# Fitting an antibody to a basic patch on an RNA-binding protein

An arginine at the end of a helix is the landmark of this site on an RNA-binding protein, surrounded by other arginines, lysines and a few nonpolar side chains. The binder is an antibody Fv, numbered sequentially along its heavy and light chains. All structures and binding outcomes here are model predictions, with no assay behind them.

Target: MATQKFMGRNQLVARLGAQVGSPEKATAILKARGDMDASGALTSKGKKRDSMTAAERAKDRAARASGKSPAKFSYNPKTNTAKLKGF

Starting design: VH: QVQLQESGPGLVKPSETLSLTCTVSGYSITDDDHLGWIRQPPGKGLEWIGSILGSGSTNYNPSLKTRVTISVDTSKNQFSLKLSSVTAADTAVYYCARYDWEESDSDEDSLDMKEIWGQGTMVTVSS VL: QSALTQPPSASGSPGQSVTISCTGTSSVVGFIDYVSWYQQHPGKAPKLMIYEANKRSSGVPDRFSGSKSGNTASLTVSGLQAEDEADYYCSSIDSNGHFVFGGGTKLTVL

In silico complex, binder last:
Amino acid sequence: MATQKFMGRNQLVARLGAQVGSPEKATAILKARGDMDASGALTSKGKKRDSMTAAERAKDRAARASGKSPAKFSYNPKTNTAKLKGF
Amino acid sequence: QVQLQESGPGLVKPSETLSLTCTVSGYSITDDDHLGWIRQPPGKGLEWIGSILGSGSTNYNPSLKTRVTISVDTSKNQFSLKLSSVTAADTAVYYCARYDWEESDSDEDSLDMKEIWGQGTMVTVSS
Amino acid sequence: QSALTQPPSASGSPGQSVTISCTGTSSVVGFIDYVSWYQQHPGKAPKLMIYEANKRSSGVPDRFSGSKSGNTASLTVSGLQAEDEADYYCSSIDSNGHFVFGGGTKLTVL
Repeated sequence: MATQKFMGRNQLVARLGAQVGSPEKATAILKARGDMDASGALTSKGKKRDSMTAAERAKDRAARASGKSPAKFSYNPKTNTAKLKGF
Repeated sequence: QVQLQESGPGLVKPSETLSLTCTVSGYSITDDDHLGWIRQPPGKGLEWIGSILGSGSTNYNPSLKTRVTISVDTSKNQFSLKLSSVTAADTAVYYCARYDWEESDSDEDSLDMKEIWGQGTMVTVSS
Repeated sequence: QSALTQPPSASGSPGQSVTISCTGTSSVVGFIDYVSWYQQHPGKAPKLMIYEANKRSSGVPDRFSGSKSGNTASLTVSGLQAEDEADYYCSSIDSNGHFVFGGGTKLTVL
């Protein structure tokens, strides 16, 4: 298989669908958050998020919450969280 | 410290276009910001009109979508609502809102949004 | 056509508890987990109180709590105070990711 990212199996939909119990629920949530448009295509926001690793997403959440750069955080894979370096 | 303020004509004639602007202060609109319009007819409930990302992607209430245009102007730090072909049924208080995330460690499996609303502006549709 | 159904009114005396229901139709069934509750005082914008059915928004007192069962979400206001007199709206998303509001409940503190 070449690339699968345009064939309806986005990382974001697959991971959220597993967490919330169906791809249909995941799609509705992603549309409401602005990660998908009304047609079901990823927005620029959604494409950015879809390309992130778990570490990048956790650092992004912590960065938005604090107003600091994502580079200032370290990732804890056991909790899926990010903390300021040195804490 | 982030504030939203609605502005526009308080009186609109039937069949004309209602046009409102929301001015954002306290930060600059980014491509990922999620912005919206909600209305409330006098003495009645809330109705979601639609939303826009700072990048320009829109999502509209199906009951209004043929008459609604939401747009963003990042150079003015504003977003706007146009509602065409208005009638008396479009008389309402119009709110702009910015959806923001709660301080949270997890956003993969949630719809957790912190909302900042404007104070609202009354628009009356009358001859 | 999605809808969330609320009672038009509720009442209680100071210090009592009141529960306001929000029942979803078929298009919002399965999204009761994502119910939000808003408080609105006269002449003011709505304030988010509860999100994701049972999570309290920042700065909201513990006496506001949310729950769900089946197709119904509930807001419980305990230890009623005069300032709790307001309109309360539930909201959720439908299967297309569109936001839906309930019709609102006027809470009177007797």

Each variant makes a few swaps in the parent, the best design so far.

## Variant 1

Are heavy Leu35→Trp, Leu53→Ile and Asn59→Asp bad news for predicted binding? Leu35 has no steady contact, Leu53 rests on target Gly34, Thr43 and Lys45, and Asn59 grazes target Lys31 and Ala38.

No, the prediction is good news, and this becomes the parent. Trp35 makes no steady contact either, Ile53 keeps Gly34 and Lys45, and Asp59 only brushes Ala38. Elsewhere, heavy Glu108 reaches target Phe6 and Met7. The swapped residues' own contacts do not explain the gain.

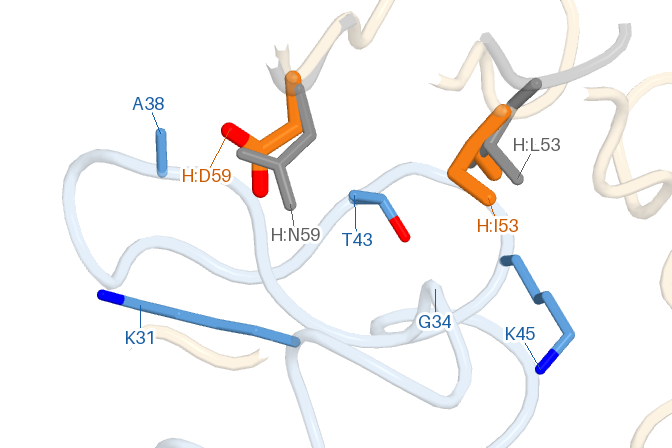
Heavy Leu53→Ile and Asn59→Asp near target Gly34, Ala38 and Lys45, with old side chains gray, new ones orange and the target blue. The close-ups each come from a single predicted structure, whose polar contacts are dashed; the description keeps to bonds found in a majority of the models.

## Variant 2

Could heavy Asp32→Asn and light Asn96→Glu cost the binder some of its predicted grip? Asp32 forms a salt bridge with target Lys48, while Asn96 skims target Lys31.

No, the modelled grip tightens, and both swaps carry forward. Asn32 lies against target Lys45 and Lys48, Glu96 bridges to Lys31, and heavy Asp33 gains a salt bridge with target Arg64. The new charge pairs may outweigh the lost one.

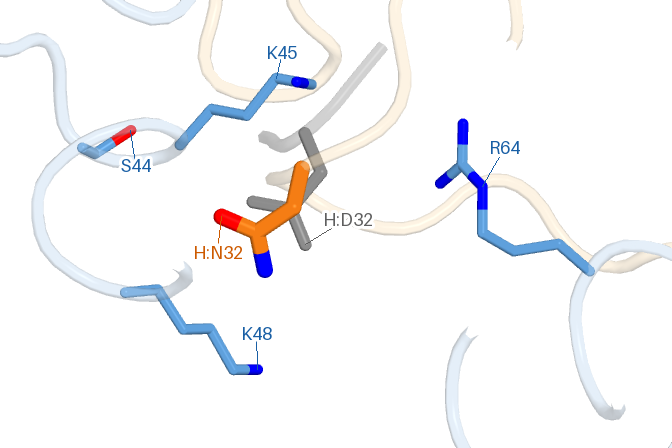
Heavy Asp32→Asn near target Lys45, Lys48 and Arg64.

## Variant 3

Which is predicted to bind more strongly, the parent or a variant with heavy Tyr27→Leu, heavy Asp33→Val and light Gly97→Ala? Tyr27 lies on target Arg64 and Gly67, Asp33 pairs with Arg64, and Gly97 grazes target Ala28, Lys31 and Ala32.

The parent is predicted to bind more strongly. Ala97 settles against Ala28 and Lys31, but Leu27 and Val33 lose steady contact and the pose shifts. Removing both a ring and a negative charge from Arg64 is the likely cost.

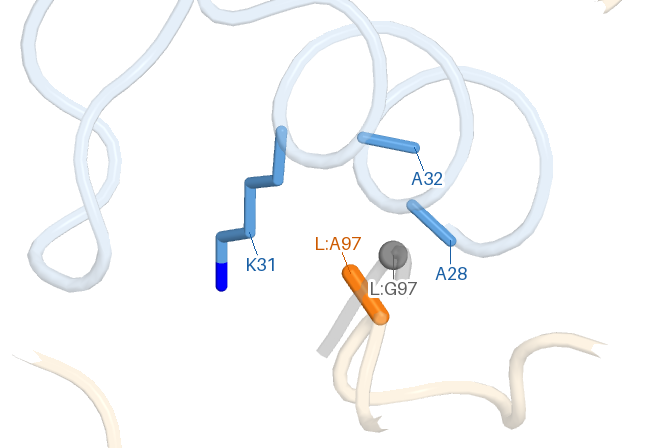
Light Gly97→Ala beside target Ala28, Lys31 and Ala32.

## Variant 4

Do heavy Asp33→Tyr, heavy Asp105→Ala and light Gly97→Gln spell trouble? Asp33 pairs with target Arg64, and Gly97 has only glancing contacts. Asp105 bridges to target Arg61 and touches Asn80 and Thr81.

Yes, predicted binding is far worse. The model cannot place the binder confidently, so new contacts are unreadable. Stripping acids from an arginine-rich interface is a plausible cause.

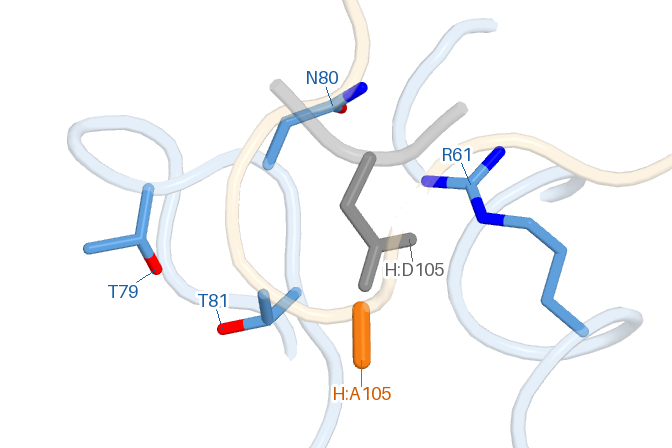
Heavy Asp105→Ala, overlaid on the parent's pose, near target Arg61, Asn80 and Thr81.

## Variant 5

Might heavy Leu111→Phe, heavy Met113→Leu and light Tyr34→Lys loosen the modelled hold? Leu111 leans on target Arg33, the landmark arginine. Met113 has no steady contact, and Tyr34 touches target Ile29.

No, the computed hold tightens, making this the parent. Phe111 spans Arg33 and target Leu16, Leu113 still lacks steady contact, and Lys34 keeps Ile29. The larger ring may fill this patch better. Heavy Glu102 also leaves an unfavorable position near target Asp35, so the credit is uncertain.

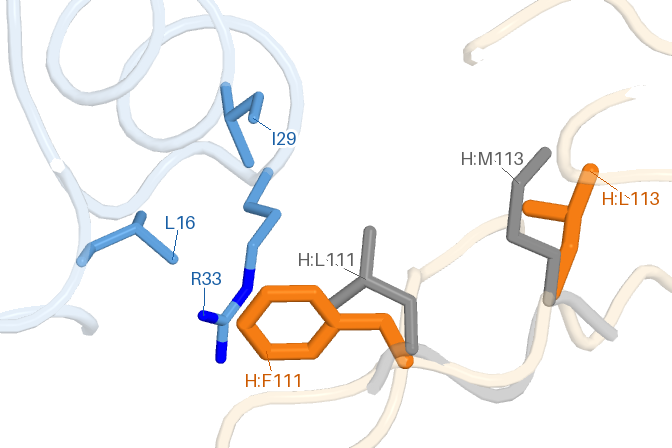
Heavy Leu111→Phe and Met113→Leu with target Leu16, Ile29 and Arg33.

## Variant 6

How does a variant with heavy Asp109→Glu, heavy Phe111→Leu and light Glu96→Asn rank against the parent? Asp109 bridges to target Arg15 and touches Gln19, Phe111 covers target Leu16 and Arg33, and Glu96 pairs with target Lys31.

The parent appears stronger in the model. Glu109 preserves the aspartate's contacts, but Leu111 trades Leu16 for Ile29 and Asn96 loses the salt bridge. Those two reversions are the likelier causes, consistent with variants 2 and 5.

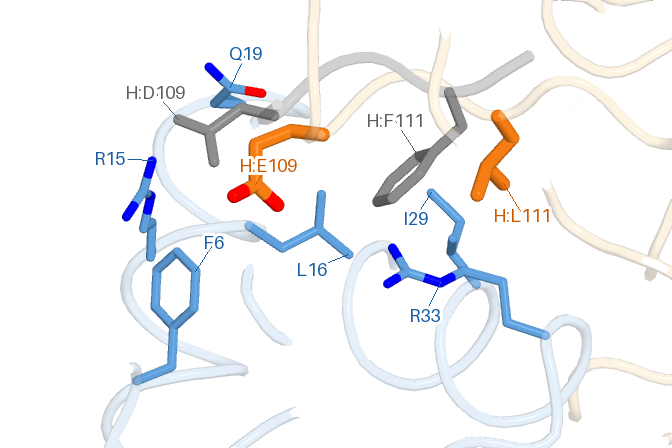
Heavy Asp109→Glu and Phe111→Leu among target Arg15, Leu16, Gln19, Ile29 and Arg33.

## Variant 7

Are heavy Tyr27→Phe, light Gly30→Thr and light Asp94→Ile bad news? Tyr27 rests on target Arg64 and Gly67, the Gly30 backbone hydrogen-bonds to target Lys25, and Asp94 brushes target Ala28.

Yes, very bad news in the prediction, which yields no reliable pose. Glycine permits backbone angles that threonine resists, so that loop may be strained, but the contacts cannot identify a cause.

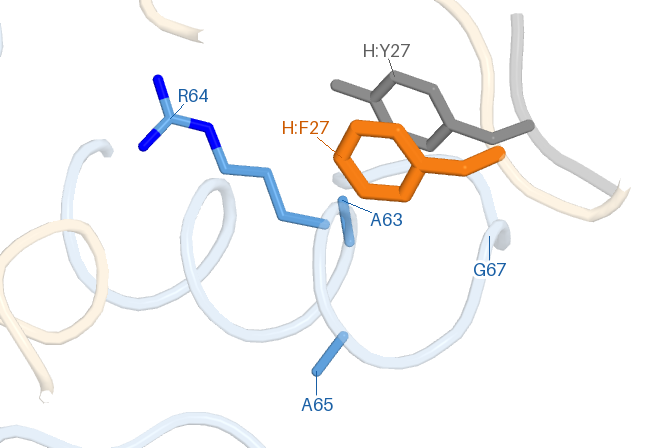
Heavy Tyr27→Phe, overlaid on the parent's pose, near target Arg64 and Gly67.

## Variant 8

Could heavy Asn32→Trp, Glu103→Leu and Glu108→Val weaken the computed grip? Asn32 now hydrogen-bonds to target Asp60 and Arg64. Glu103 bridges to target Arg33, Arg49 and Arg61, and Glu108 to Arg57 and Arg61.

Yes, the predicted grip loosens greatly. Trp32 spreads across target Lys45, Lys48, Met52, Asp60 and Arg64, Leu103 touches Arg33 and Arg49, and Val108 finds Leu16. Nonpolar packing apparently cannot replace the glutamates' salt bridges.

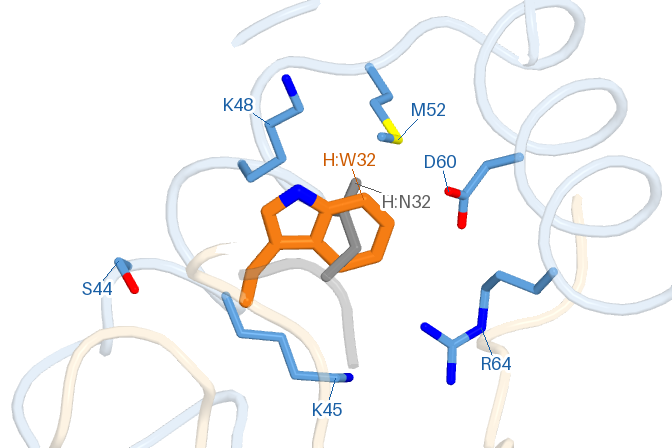
Heavy Asn32→Trp among target Lys45, Lys48, Met52, Asp60 and Arg64.

## Variant 9

Which is expected to hold the target better, the parent or a variant with heavy Glu102→Asp, heavy Asp105→Glu and light Gly30→Tyr? Glu102 lies on target Arg61 and pairs with Arg64, Asp105 engages target Arg61, Asn80 and Thr81, and Gly30 bonds to target Lys25.

The parent is far stronger in the model. Asp102 bridges to target Arg49 and Arg64 but sits near the like-charged Asp60. Glu105 keeps only Thr81, while Tyr30 retains the backbone bond. Net charge is unchanged, which suggests that the reach of each acid matters.

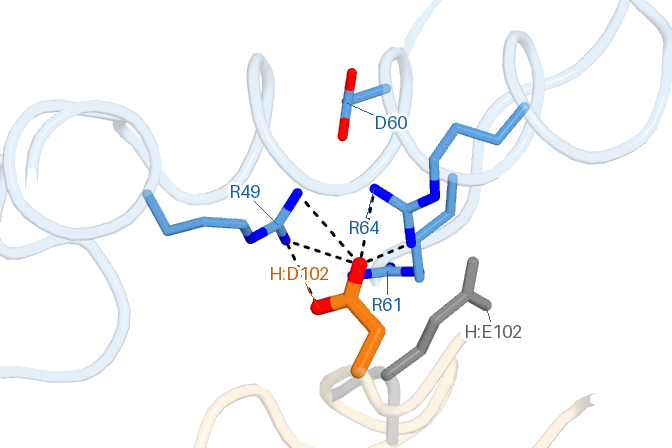
Heavy Glu102→Asp among target Arg49, Asp60, Arg61 and Arg64.

## Variant 10

Will heavy Gly26→Lys, Ile53→His and Asp105→Gln hurt modelled binding? Gly26 skims target Ser66 and Gly67, Ile53 covers target Gly34, Thr43 and Lys45, and Asp105 pairs with target Arg61.

Yes, predicted binding suffers badly. His53 keeps the same partners, but Lys26 has no steady contact and Gln105 only grazes target Ala65. The pose shifts, and heavy Tyr27 leaves target Arg64. Losing an acid while adding a base probably suits this positive surface poorly.

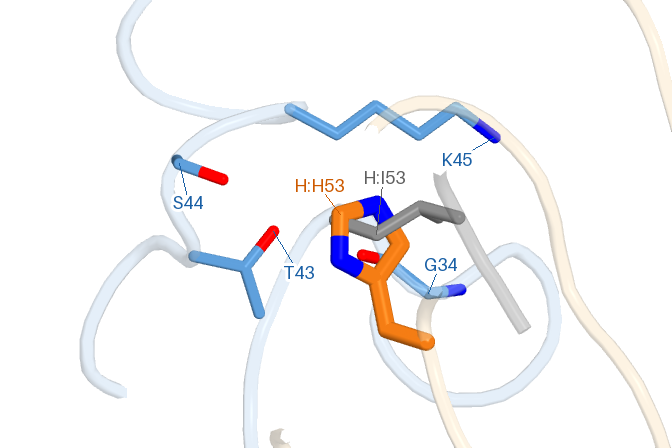
Heavy Ile53→His against target Gly34, Thr43 and Lys45.

## Variant 11

Could heavy Ser57→Arg, heavy Glu102→Asp and light Lys34→Arg cost some predicted grip? Ser57 brushes target Thr43, Glu102 engages target Arg61 and Arg64, and Lys34 rests on target Ile29.

Yes, the computed grip is far looser, with no dependable pose. Extra positive charge may be repelled, and Asp102, shared with variant 9, is also suspect.

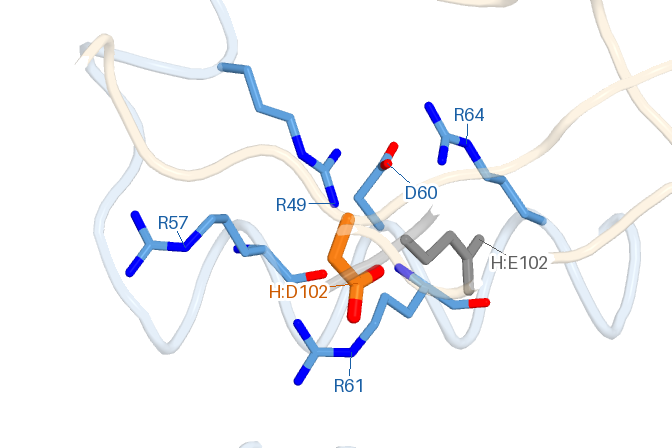
Heavy Glu102→Asp, overlaid on the parent's pose, near target Asp60, Arg61 and Arg64.

## Variant 12

Where does a variant with heavy Asn32→Asp and Glu108→Ser rank against the parent? Asn32 bonds to target Asp60 and Arg64, while Glu108 bridges to target Arg57 and Arg61 and bonds to Asn80.

The parent is expected to bind more strongly. Asp32 returns to target Lys48, and Ser108 bonds only to the backbone of target Thr79. Serine cannot supply the lost salt bridges, and an acid at 32 would make a poor partner for Asp60, so both may contribute.

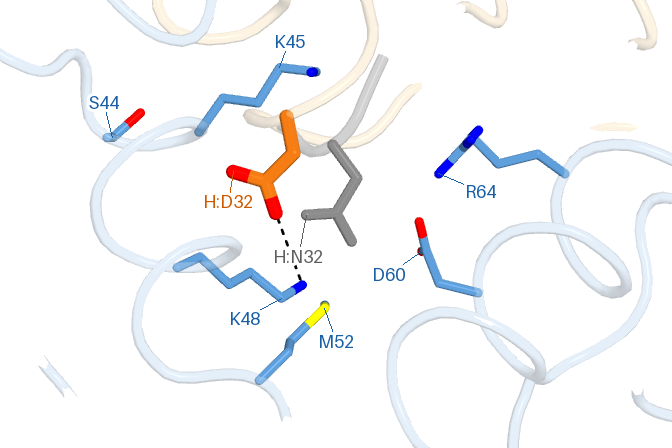
Heavy Asn32→Asp near target Lys45, Lys48, Asp60 and Arg64.

## Variant 13

Are heavy Asp31→Tyr and Ser57→Tyr bad news? Asp31 just grazes target Ser44 and Lys45, and Ser57 skims target Thr43.

Yes, the predicted loss is large, and the binder finds no settled pose. Such faint contacts explain little, though the rings may crowd this edge of the site.

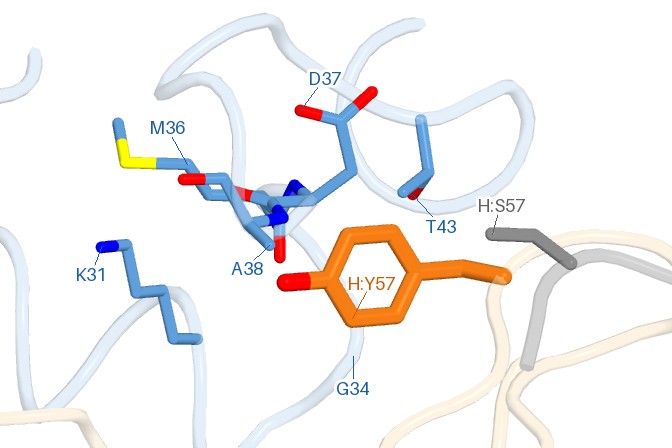
Heavy Ser57→Tyr, overlaid on the parent's pose, near target Gly34, Ala38 and Thr43.

## Variant 14

Might heavy Asp33→Arg and Glu103→Val loosen the computed hold? Asp33 pairs with target Arg64, and Glu103 with target Arg33, Arg49 and Arg61.

Yes, the modelled hold is much weaker. The pose shifts, leaving heavy Arg33 just brushing Arg64 and Val103 against target Ile29. Reversing one charge and removing another probably unseats the binder from the arginines.

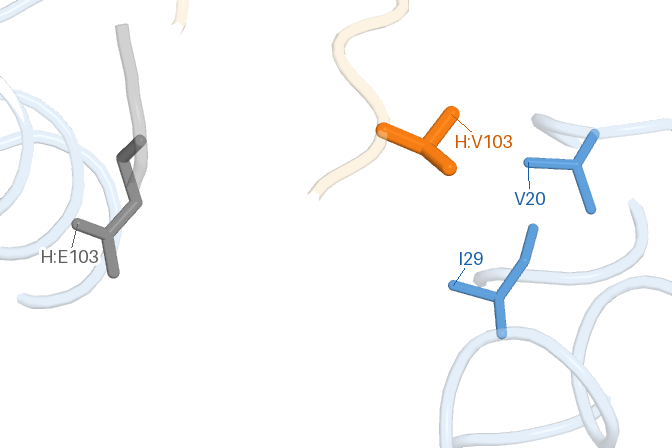
Heavy Glu103→Val near target Val20 and Ile29, with the parent overlaid on the variant's pose.

## Variant 15

Which is expected to bind more strongly, the parent or a variant with heavy Asp109→Tyr and light Gly97→Gln? Asp109 bridges to target Arg15 and touches Gln19, while Gly97 skims target Ala28, Lys31 and Ala32.

The parent is predicted to be far stronger, and the variant cannot be placed with confidence. Tyrosine forfeits the charge pair, and Gln97, also present in variant 4, may lack room.

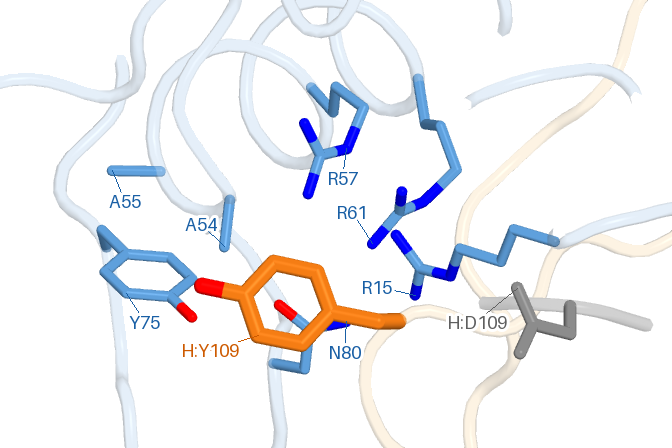
Heavy Asp109→Tyr, overlaid on the parent's pose, near target Arg15, Arg57 and Arg61.

## The resulting design

The best design is variant 5, which also carries the swaps of variants 1 and 2. It has a confidently modelled interface and is predicted to bind far better than the start.

Its sequence: VH: QVQLQESGPGLVKPSETLSLTCTVSGYSITDNDHWGWIRQPPGKGLEWIGSIIGSGSTDYNPSLKTRVTISVDTSKNQFSLKLSSVTAADTAVYYCARYDWEESDSDEDSFDLKEIWGQGTMVTVSS VL: QSALTQPPSASGSPGQSVTISCTGTSSVVGFIDKVSWYQQHPGKAPKLMIYEANKRSSGVPDRFSGSKSGNTASLTVSGLQAEDEADYYCSSIDSEGHFVFGGGTKLTVL

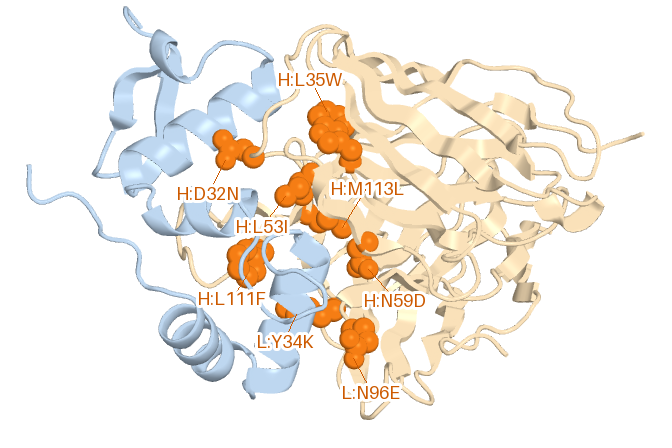
The final complex, with the target pale blue, the binder pale orange and side chains changed from the start as orange spheres.

## What this target wants

No swap was tried alone, so these lessons are inferences. The predictions favor well-placed acids: heavy Asp33, Asp100 and Glu102 around target Arg64, heavy Glu103, Asp105 and Glu108 among target Arg33, Arg49, Arg57 and Arg61, heavy Asp109 at target Arg15, and light Glu96 at target Lys31. Near target Asp60, they favor a neutral hydrogen-bonder, heavy Asn32.

The favored design adds rings against arginines, with heavy Tyr27 on target Arg64 and heavy Trp101 and Phe111 on target Arg33. Light Phe31, Ile93 and Phe99 cover the nonpolar patch of target Ala28, Ile29 and Ala32.

The predictions argue against neutralizing or reversing the bridging acids, changing their length at heavy 102 and 105, and adding bulk at heavy Ser57 or light Gly30 and Gly97.